The binder covered a patch on the YCII-related domain-containing protein from Pseudomonadota where two helices, their adjoining loops and part of a strand present small nonpolar groups among charged side chains.

Target sequence: MQYVIVARDAPSALERRLAARGTHMEGIRARKQVGEIVDGGAILDEDGHMVGSIVMCEFPDRASLDAYLADEIYAREKIWDDIQIYPFRRVDWSALMGQTV

Starting minibinder, 88 residues: SELERLFADADREQVKLERLLRRVAGAATSPSSPNGQAASFTRSMLGVVAHIKKQLRRNGSPADVAFYRRAFDRQVRQHRADVRRALQ

A model of the two together, with the target as the first chain:
């Protein structure tokens, strides 16, 4: 099942987010390789400061997504204070772009 | 069971990767050398195997086993190709 996570940072979380970034990135490396995390990035405000995250992911079931969030330092440390999860269908770019000339 | 087969395959792969890592890390003259690159790919793959085993210990449902079987097989092929390319 594919999901998108739309997370918003707690007020004044930026320093805590930066301090936790190394642990966050270590935690997602193998998940990216196995296909649990597909893509993602930081949500920015108009001044370019990070205020949240988007995570595009795929898990075998919802229990596996919940296990990810239980391990995710941004969730554990309440750096993300608002976490919205949506079932999601990514564009199949191979199918769309797979026609050669 | 397929869960037991996947764990057995992961354990066998881990042994192969540990042997390969000792060989290529011992022969590396720098991180960017062919053996240094092969060592890097092999450490990465050991992390994948450890992650898969950890997730299956948490939840070994049929859906989990199917998902991680596909990921395991893909990553074994990718690692083999990456090491072959690094070593020529």

The binder's second helix laid Val48, His51 and Ile52 against the target helix bearing Gln33 and Val34, while its third brought Phe67 and Tyr68 against target Glu36. All structures and binding outcomes here come from calculation rather than experiment. Each variant was made from, and compared with, the best design so far.

## Variant 1

With p.Gln55Met and p.Ala63Gln, predicted affinity increased, and both changes were kept. In the second helix, Gln55 had only grazed target Arg31 and Glu36, whereas Met55 rested against target Ser64. Binder position 63 stayed peripheral. Methionine's flexible, nonpolar chain may have improved packing, though its effect was not isolated.

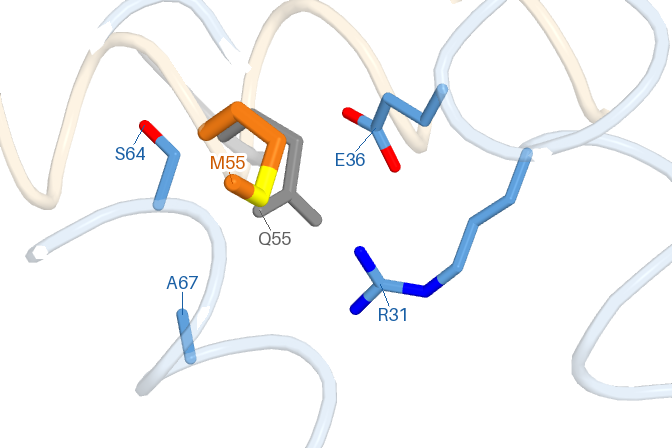
The p.Gln55Met change, old side chain gray and new orange, with target Arg31, Glu36, Ser64 and Ala67 in blue. Each close-up shows one of several predicted models, with close polar atoms joined by dashes; a bond that most other predictions lack is treated as absent in the text.

## Variant 2

Combining p.Ser44Thr and p.Gln75Arg gave a poorer predicted binder. Thr44, in the second helix, lost serine's hydrogen bond to target Gln33. Arg75, in the third, still bonded to that residue but lacked glutamine's packing, suggesting a looser hold from both sides.

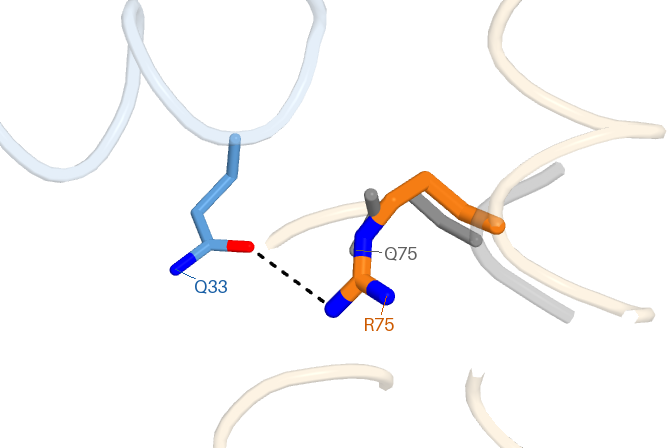
The p.Gln75Arg change beside target Gln33.

## Variant 3

Predicted affinity decreased sharply with p.Val48Ile and p.Phe67Trp. Ile48 still met target Gln33, the larger ring at 67 traded target Glu58 for Gly35, and binder Arg74 lost its bond to the target's Gln33 backbone. These modest shifts hardly explain so large a drop.

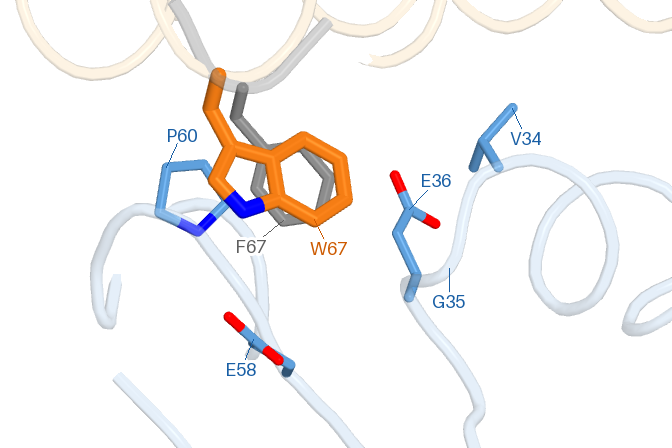
The p.Phe67Trp change among target Gly35, Glu36, Glu58 and Pro60.

## Variant 4

The pair p.Ser44Thr and p.Gln75Leu was predicted to be harmful. Both positions gave up hydrogen bonds to target Gln33: Thr44 merely leaned on it, and Leu75, whose side chain cannot hydrogen-bond, moved to target Val34. Packing apparently did not replace the polar contacts.

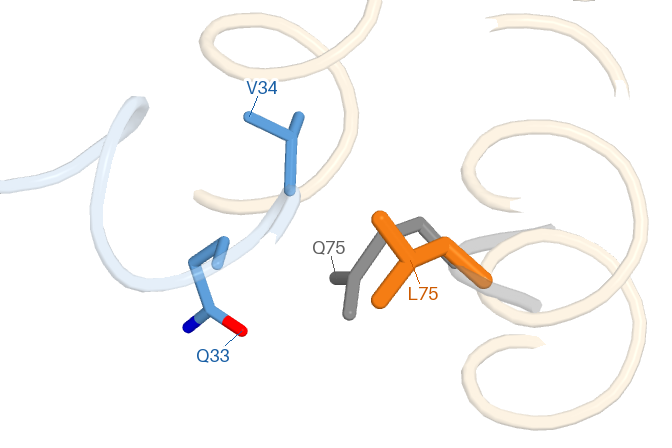
The p.Gln75Leu change near target Gln33 and Val34.

## Variant 5

Introducing p.Val48Ile and p.Met55Glu made a much poorer predicted binder. It could not be placed reliably, leaving the former contacts with target Gln33 and Ser64 uncertain. Ile48 had now featured in two large losses, hinting that extra bulk there fits badly.

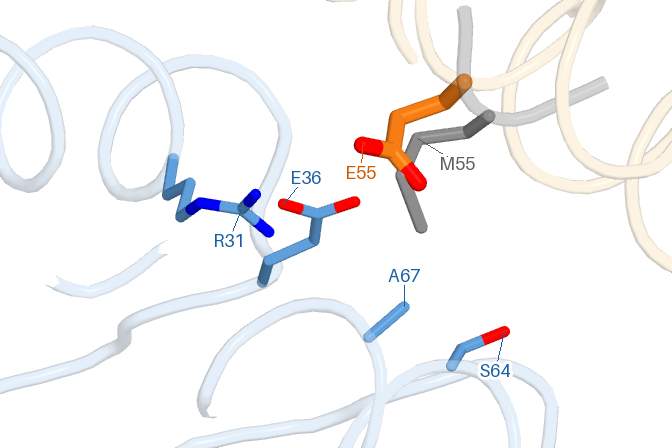
The p.Met55Glu change with target Arg31, Glu36, Ser64 and Ala67.

## Variant 6

Together, p.Lys54Ile and p.Arg74Val were predicted to be very harmful. Lys54 had formed a salt bridge with target Asp71, despite nearby target Arg31, and Arg74 had hydrogen-bonded to the target backbone at Gln33 and Val34. Neither shorter, nonpolar replacement held a lasting contact, which probably explains the loss.

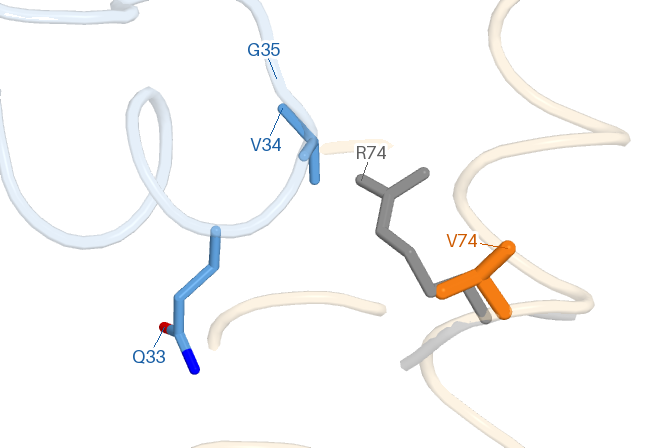
The p.Arg74Val change beside target Gln33, Val34 and Gly35.

## Variant 7

After p.His51Lys and p.Met55Ile, predicted affinity decreased greatly, and no dependable binding geometry emerged. His51 had nestled among target Ala30, Arg31 and Val34 while hydrogen-bonding to target Glu36. Lysine may be unable to mimic that compact ring, although branched Ile55 could share the blame.

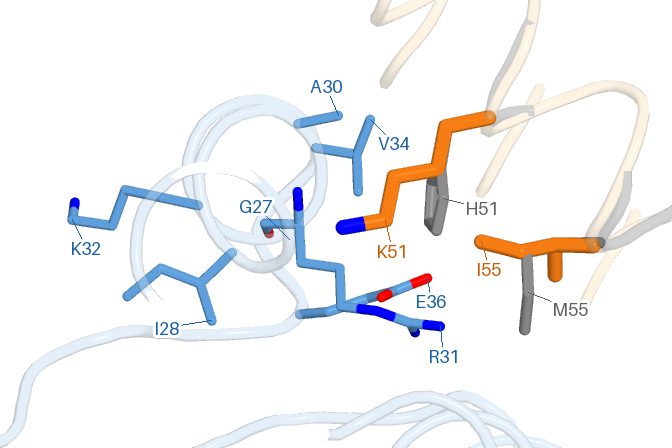
The p.His51Lys and p.Met55Ile changes, overlaid on the earlier design's pose, near target Ala30, Arg31, Val34 and Glu36.

## Variant 8

The changes p.Asp64Asn and p.Gln75Asn yielded a poorer predicted binder. Asn64 removed a negative charge beside target Asp61, in principle a relief. However, the shorter Asn75 stopped packing against target Gln33, though it kept the backbone bond, and binder Met55 and Arg58 also lost packing, perhaps outweighing that relief.

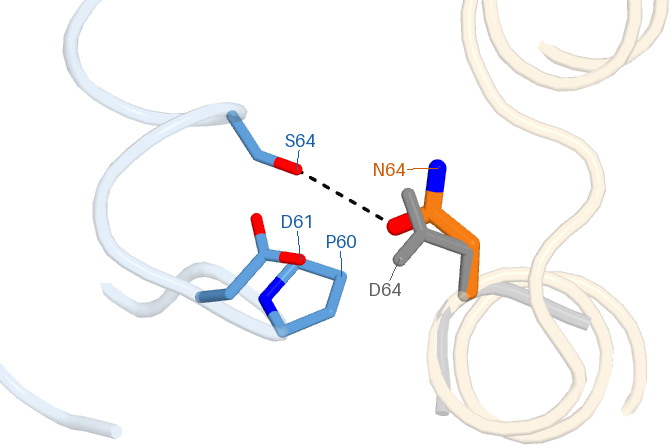
The p.Asp64Asn change near target Pro60, Asp61 and Ser64.

## Variant 9

Together, p.Asp64Ala and p.Phe67Trp were predicted to be helpful, and both were carried forward. Ala64 stayed against target Pro60 without repelling target Asp61. Trp67 kept phenylalanine's contacts, added target Gly35 and hydrogen-bonded to target Glu58, as an indole can. Since tryptophan had fared badly alongside Ile48, its value probably depended on the accompanying change.

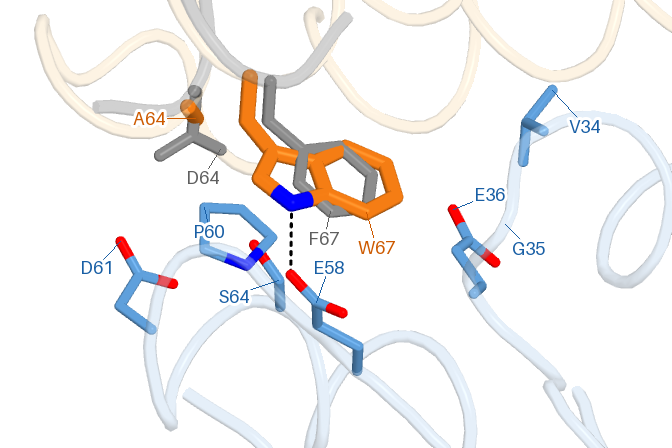
The p.Phe67Trp and p.Asp64Ala changes with target Gly35, Glu58, Pro60 and Asp61.

## Variant 10

With p.Ala64Ile and p.Gln75Glu, predicted affinity decreased steeply. Ile64 still touched target Pro60, but Glu75 lost the bond to the target's Gln33 backbone, plausibly because a carboxylate has no hydrogen to donate. Binder Ser44, Arg58 and Asn59 each lost a hydrogen bond too.

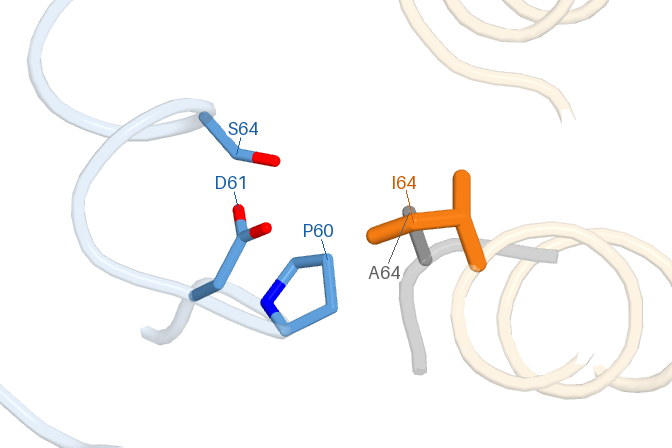
The p.Ala64Ile change beside target Pro60, Asp61 and Ser64.

## Variant 11

Pairing p.Ile52Gly with p.Gln75Met produced a poorer predicted binder. Glycine removed the side chain covering target Val34, and binder His51 also lost touch with that valine. Met75 moved onto it but abandoned target Gln33, apparently an inadequate exchange.

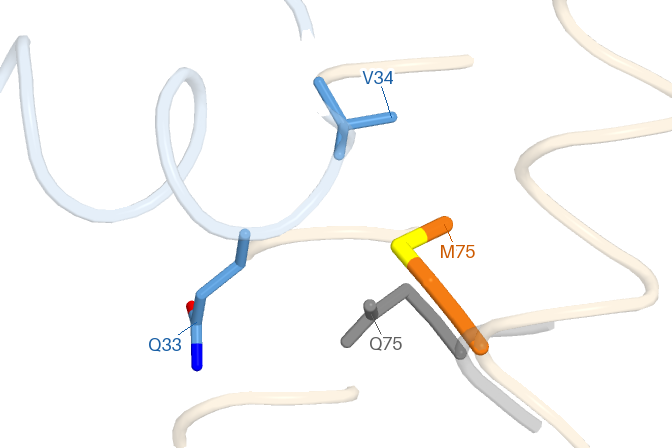
The p.Gln75Met change near target Gln33 and Val34.

## Variant 12

Predicted affinity decreased with p.Asn59Leu and p.Ala71Ser. In the binder's loop, Leu59 exchanged hydrogen bonds to target Asp61 and Ser64 for packing against target Ala63 and Ser64. Ser71 replaced alanine's nonpolar contact with target Val34 by a backbone hydrogen bond. Either trade could have been costly.

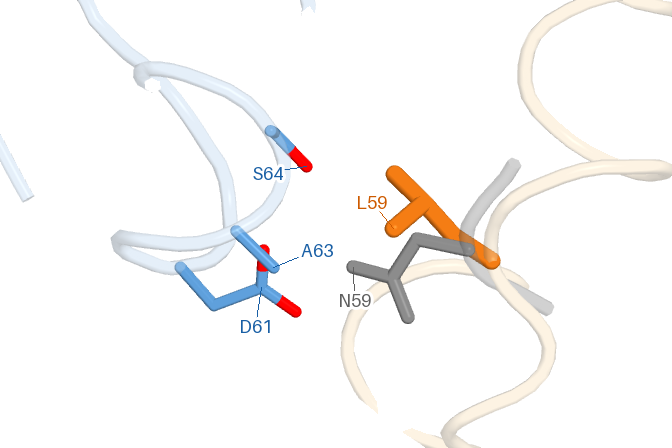
The p.Asn59Leu change with target Asp61, Ala63 and Ser64.

## Variant 13

The pair p.Met55Gln and p.Arg58Gln was predicted to be harmless, but offered no gain and was not kept. Gln55 lost the packing against target Ser64, and Gln58 lost arginine's salt bridge to target Asp71 and backbone bond to target Ala67. Those contacts seemed dispensable in this setting.

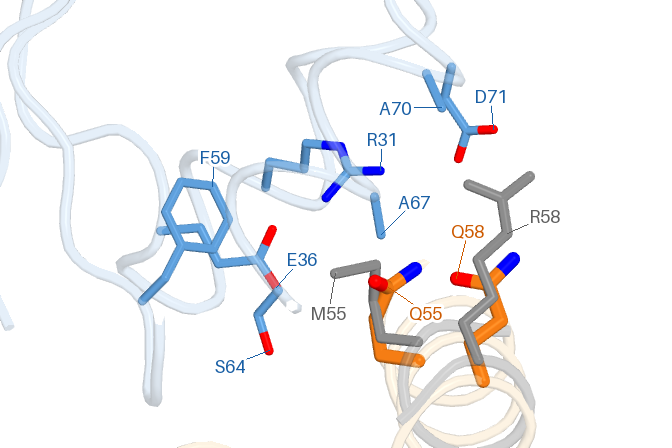
The p.Met55Gln and p.Arg58Gln changes near target Ser64, Ala67 and Asp71.

## Variant 14

Combining p.Ser44Gln and p.Ala64Leu was predicted to be very harmful. Gln44 lay against target Arg29 instead of bonding to target Gln33. Leu64 stayed on target Pro60, but binder Arg58 and Asn59 lost hydrogen bonds, as though the added bulk had displaced that end of the interface.

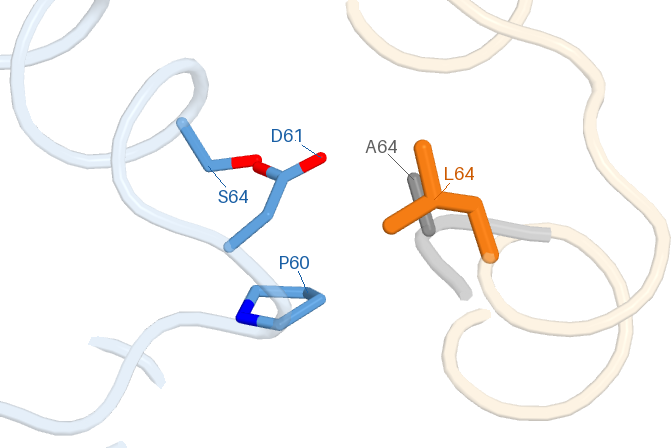
The p.Ala64Leu change beside target Pro60, Asp61 and Ser64.

## Variant 15

Introducing p.Arg58Leu and p.Asn59Val gave a better predicted binder, which became the best design so far. Where the second helix meets the loop, polar links to target Asp61, Ser64, Ala67 and Asp71 gave way to glancing contacts. The contacts do not explain the gain.

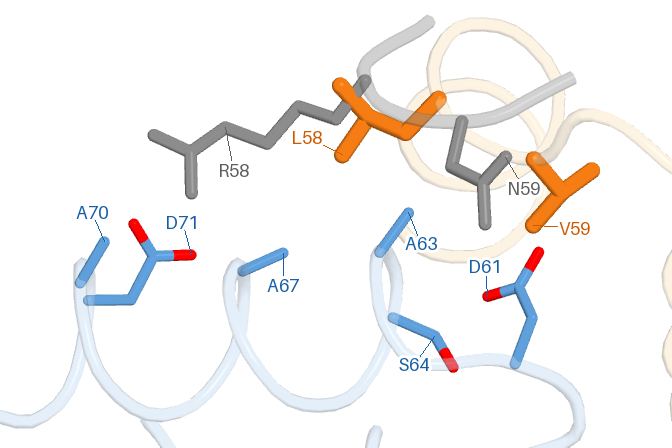
The p.Arg58Leu and p.Asn59Val changes with target Asp61, Ala63, Ser64, Ala67 and Asp71.

## Variant 16

With p.Ser44Gln and p.Ala64Val, predicted affinity decreased greatly. Gln44 again left target Gln33 for Arg29, and although Val64 still met target Pro60, binder Tyr68 no longer did. Each larger aliphatic residue at 64 had accompanied a large loss, suggesting limited room, but always alongside a lost bond to target Gln33.

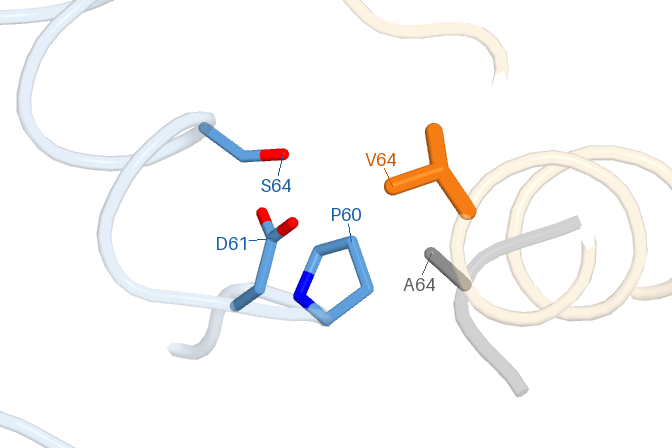
The p.Ala64Val change near target Pro60, Asp61 and Ser64.

## Variant 17

The changes p.Val48Leu and p.His51Tyr made a far poorer predicted binder, with no trustworthy placement on the target. Val48 had rested on target Gln33, and His51 had bonded to target Glu36. Larger side chains may not fit this central patch.

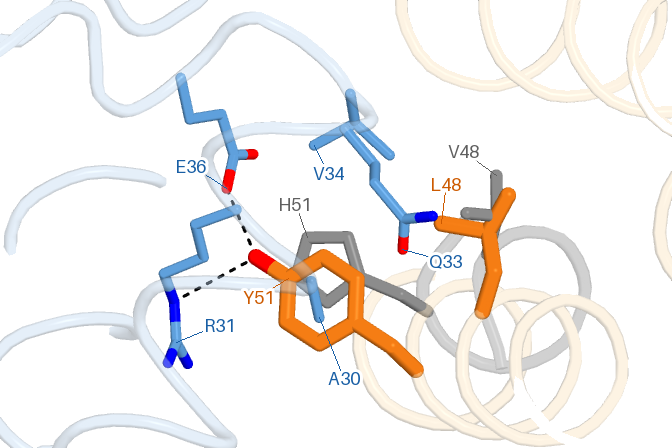
The p.His51Tyr and p.Val48Leu changes among target Ala30, Arg31, Gln33, Val34 and Glu36.

## Variant 18

Together, p.Lys54His and p.Val59Leu were predicted to be harmful. His54 made a hydrogen bond to target Asp71 in place of lysine's salt bridge, while Leu59 gained packing against target Ala63 and Ser64. The charge pair may have mattered more, although Leu59 had also accompanied an earlier loss.

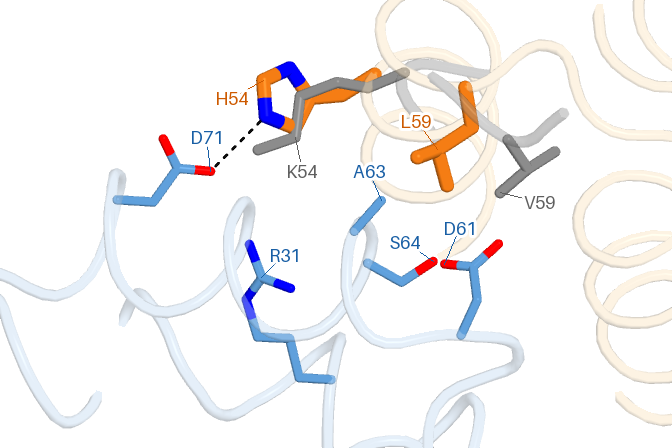
The p.Val59Leu and p.Lys54His changes with target Arg31, Ala63, Ser64 and Asp71.

## Variant 19

Predicted affinity decreased sharply with p.Val59His and p.Ala71Tyr, and the bound arrangement became uncertain. Val59 had only brushed target Asp61, whereas Ala71 had sat directly against target Val34, so crowding by tyrosine is a plausible but unproven cause.

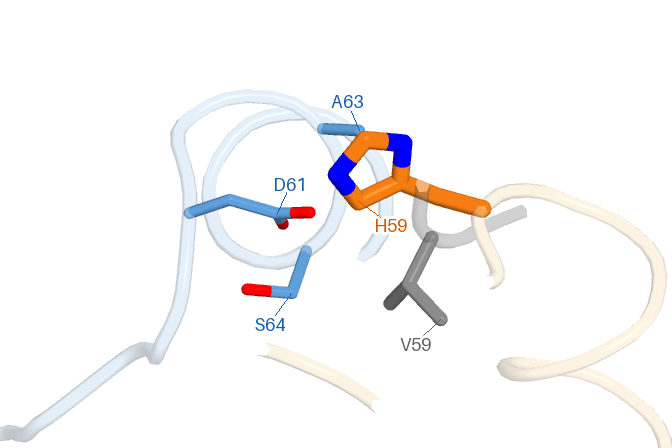
The p.Val59His change, overlaid on the earlier design's pose, near target Asp61, Ala63 and Ser64.

## What this target wants

The best design overall was variant 15, a far better predicted binder than the start. It carried p.Gln55Met, p.Arg58Leu, p.Asn59Val, p.Ala63Gln, p.Asp64Ala and p.Phe67Trp.

Final sequence: SELERLFADADREQVKLERLLRRVAGAATSPSSPNGQAASFTRSMLGVVAHIKKMLRLVGSPQAVAWYRRAFDRQVRQHRADVRRALQ

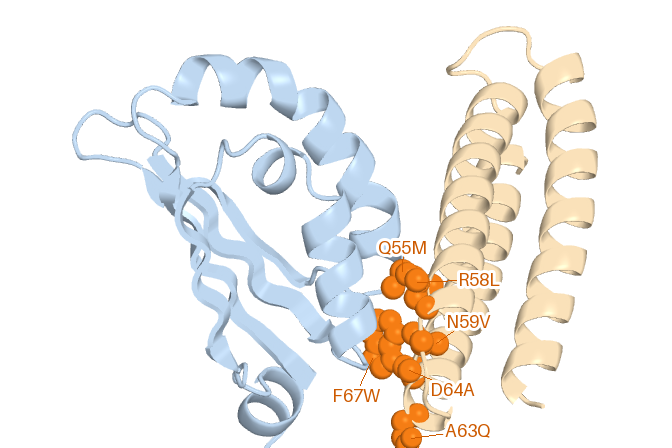
The final complex, target pale blue and binder pale orange, with side chains that differ from the start as orange spheres.

Because changes came in pairs, preferences at single positions remain inferences. Around target Gln33 and Val34, the predictions favor close packing by binder Val48, His51, Ile52 and Ala71, edged by hydrogen bonds from Ser44, Arg74 and Gln75. Binder His51 and Tyr68 supply polar partners for target Glu36. Over target Pro60, they favor small, uncharged Ala64 together with a broad, hydrogen-bonding Trp67. At the rim, they favor Lys54 opposite target Asp71 and nonpolar Leu58 with Val59, while the case for Met55 is weaker.

The predictions argue against added bulk at binder positions 48, 64 and 71, replacing His51, and trading away the hydrogen bonds to target Gln33 and Val34 for nonpolar contact.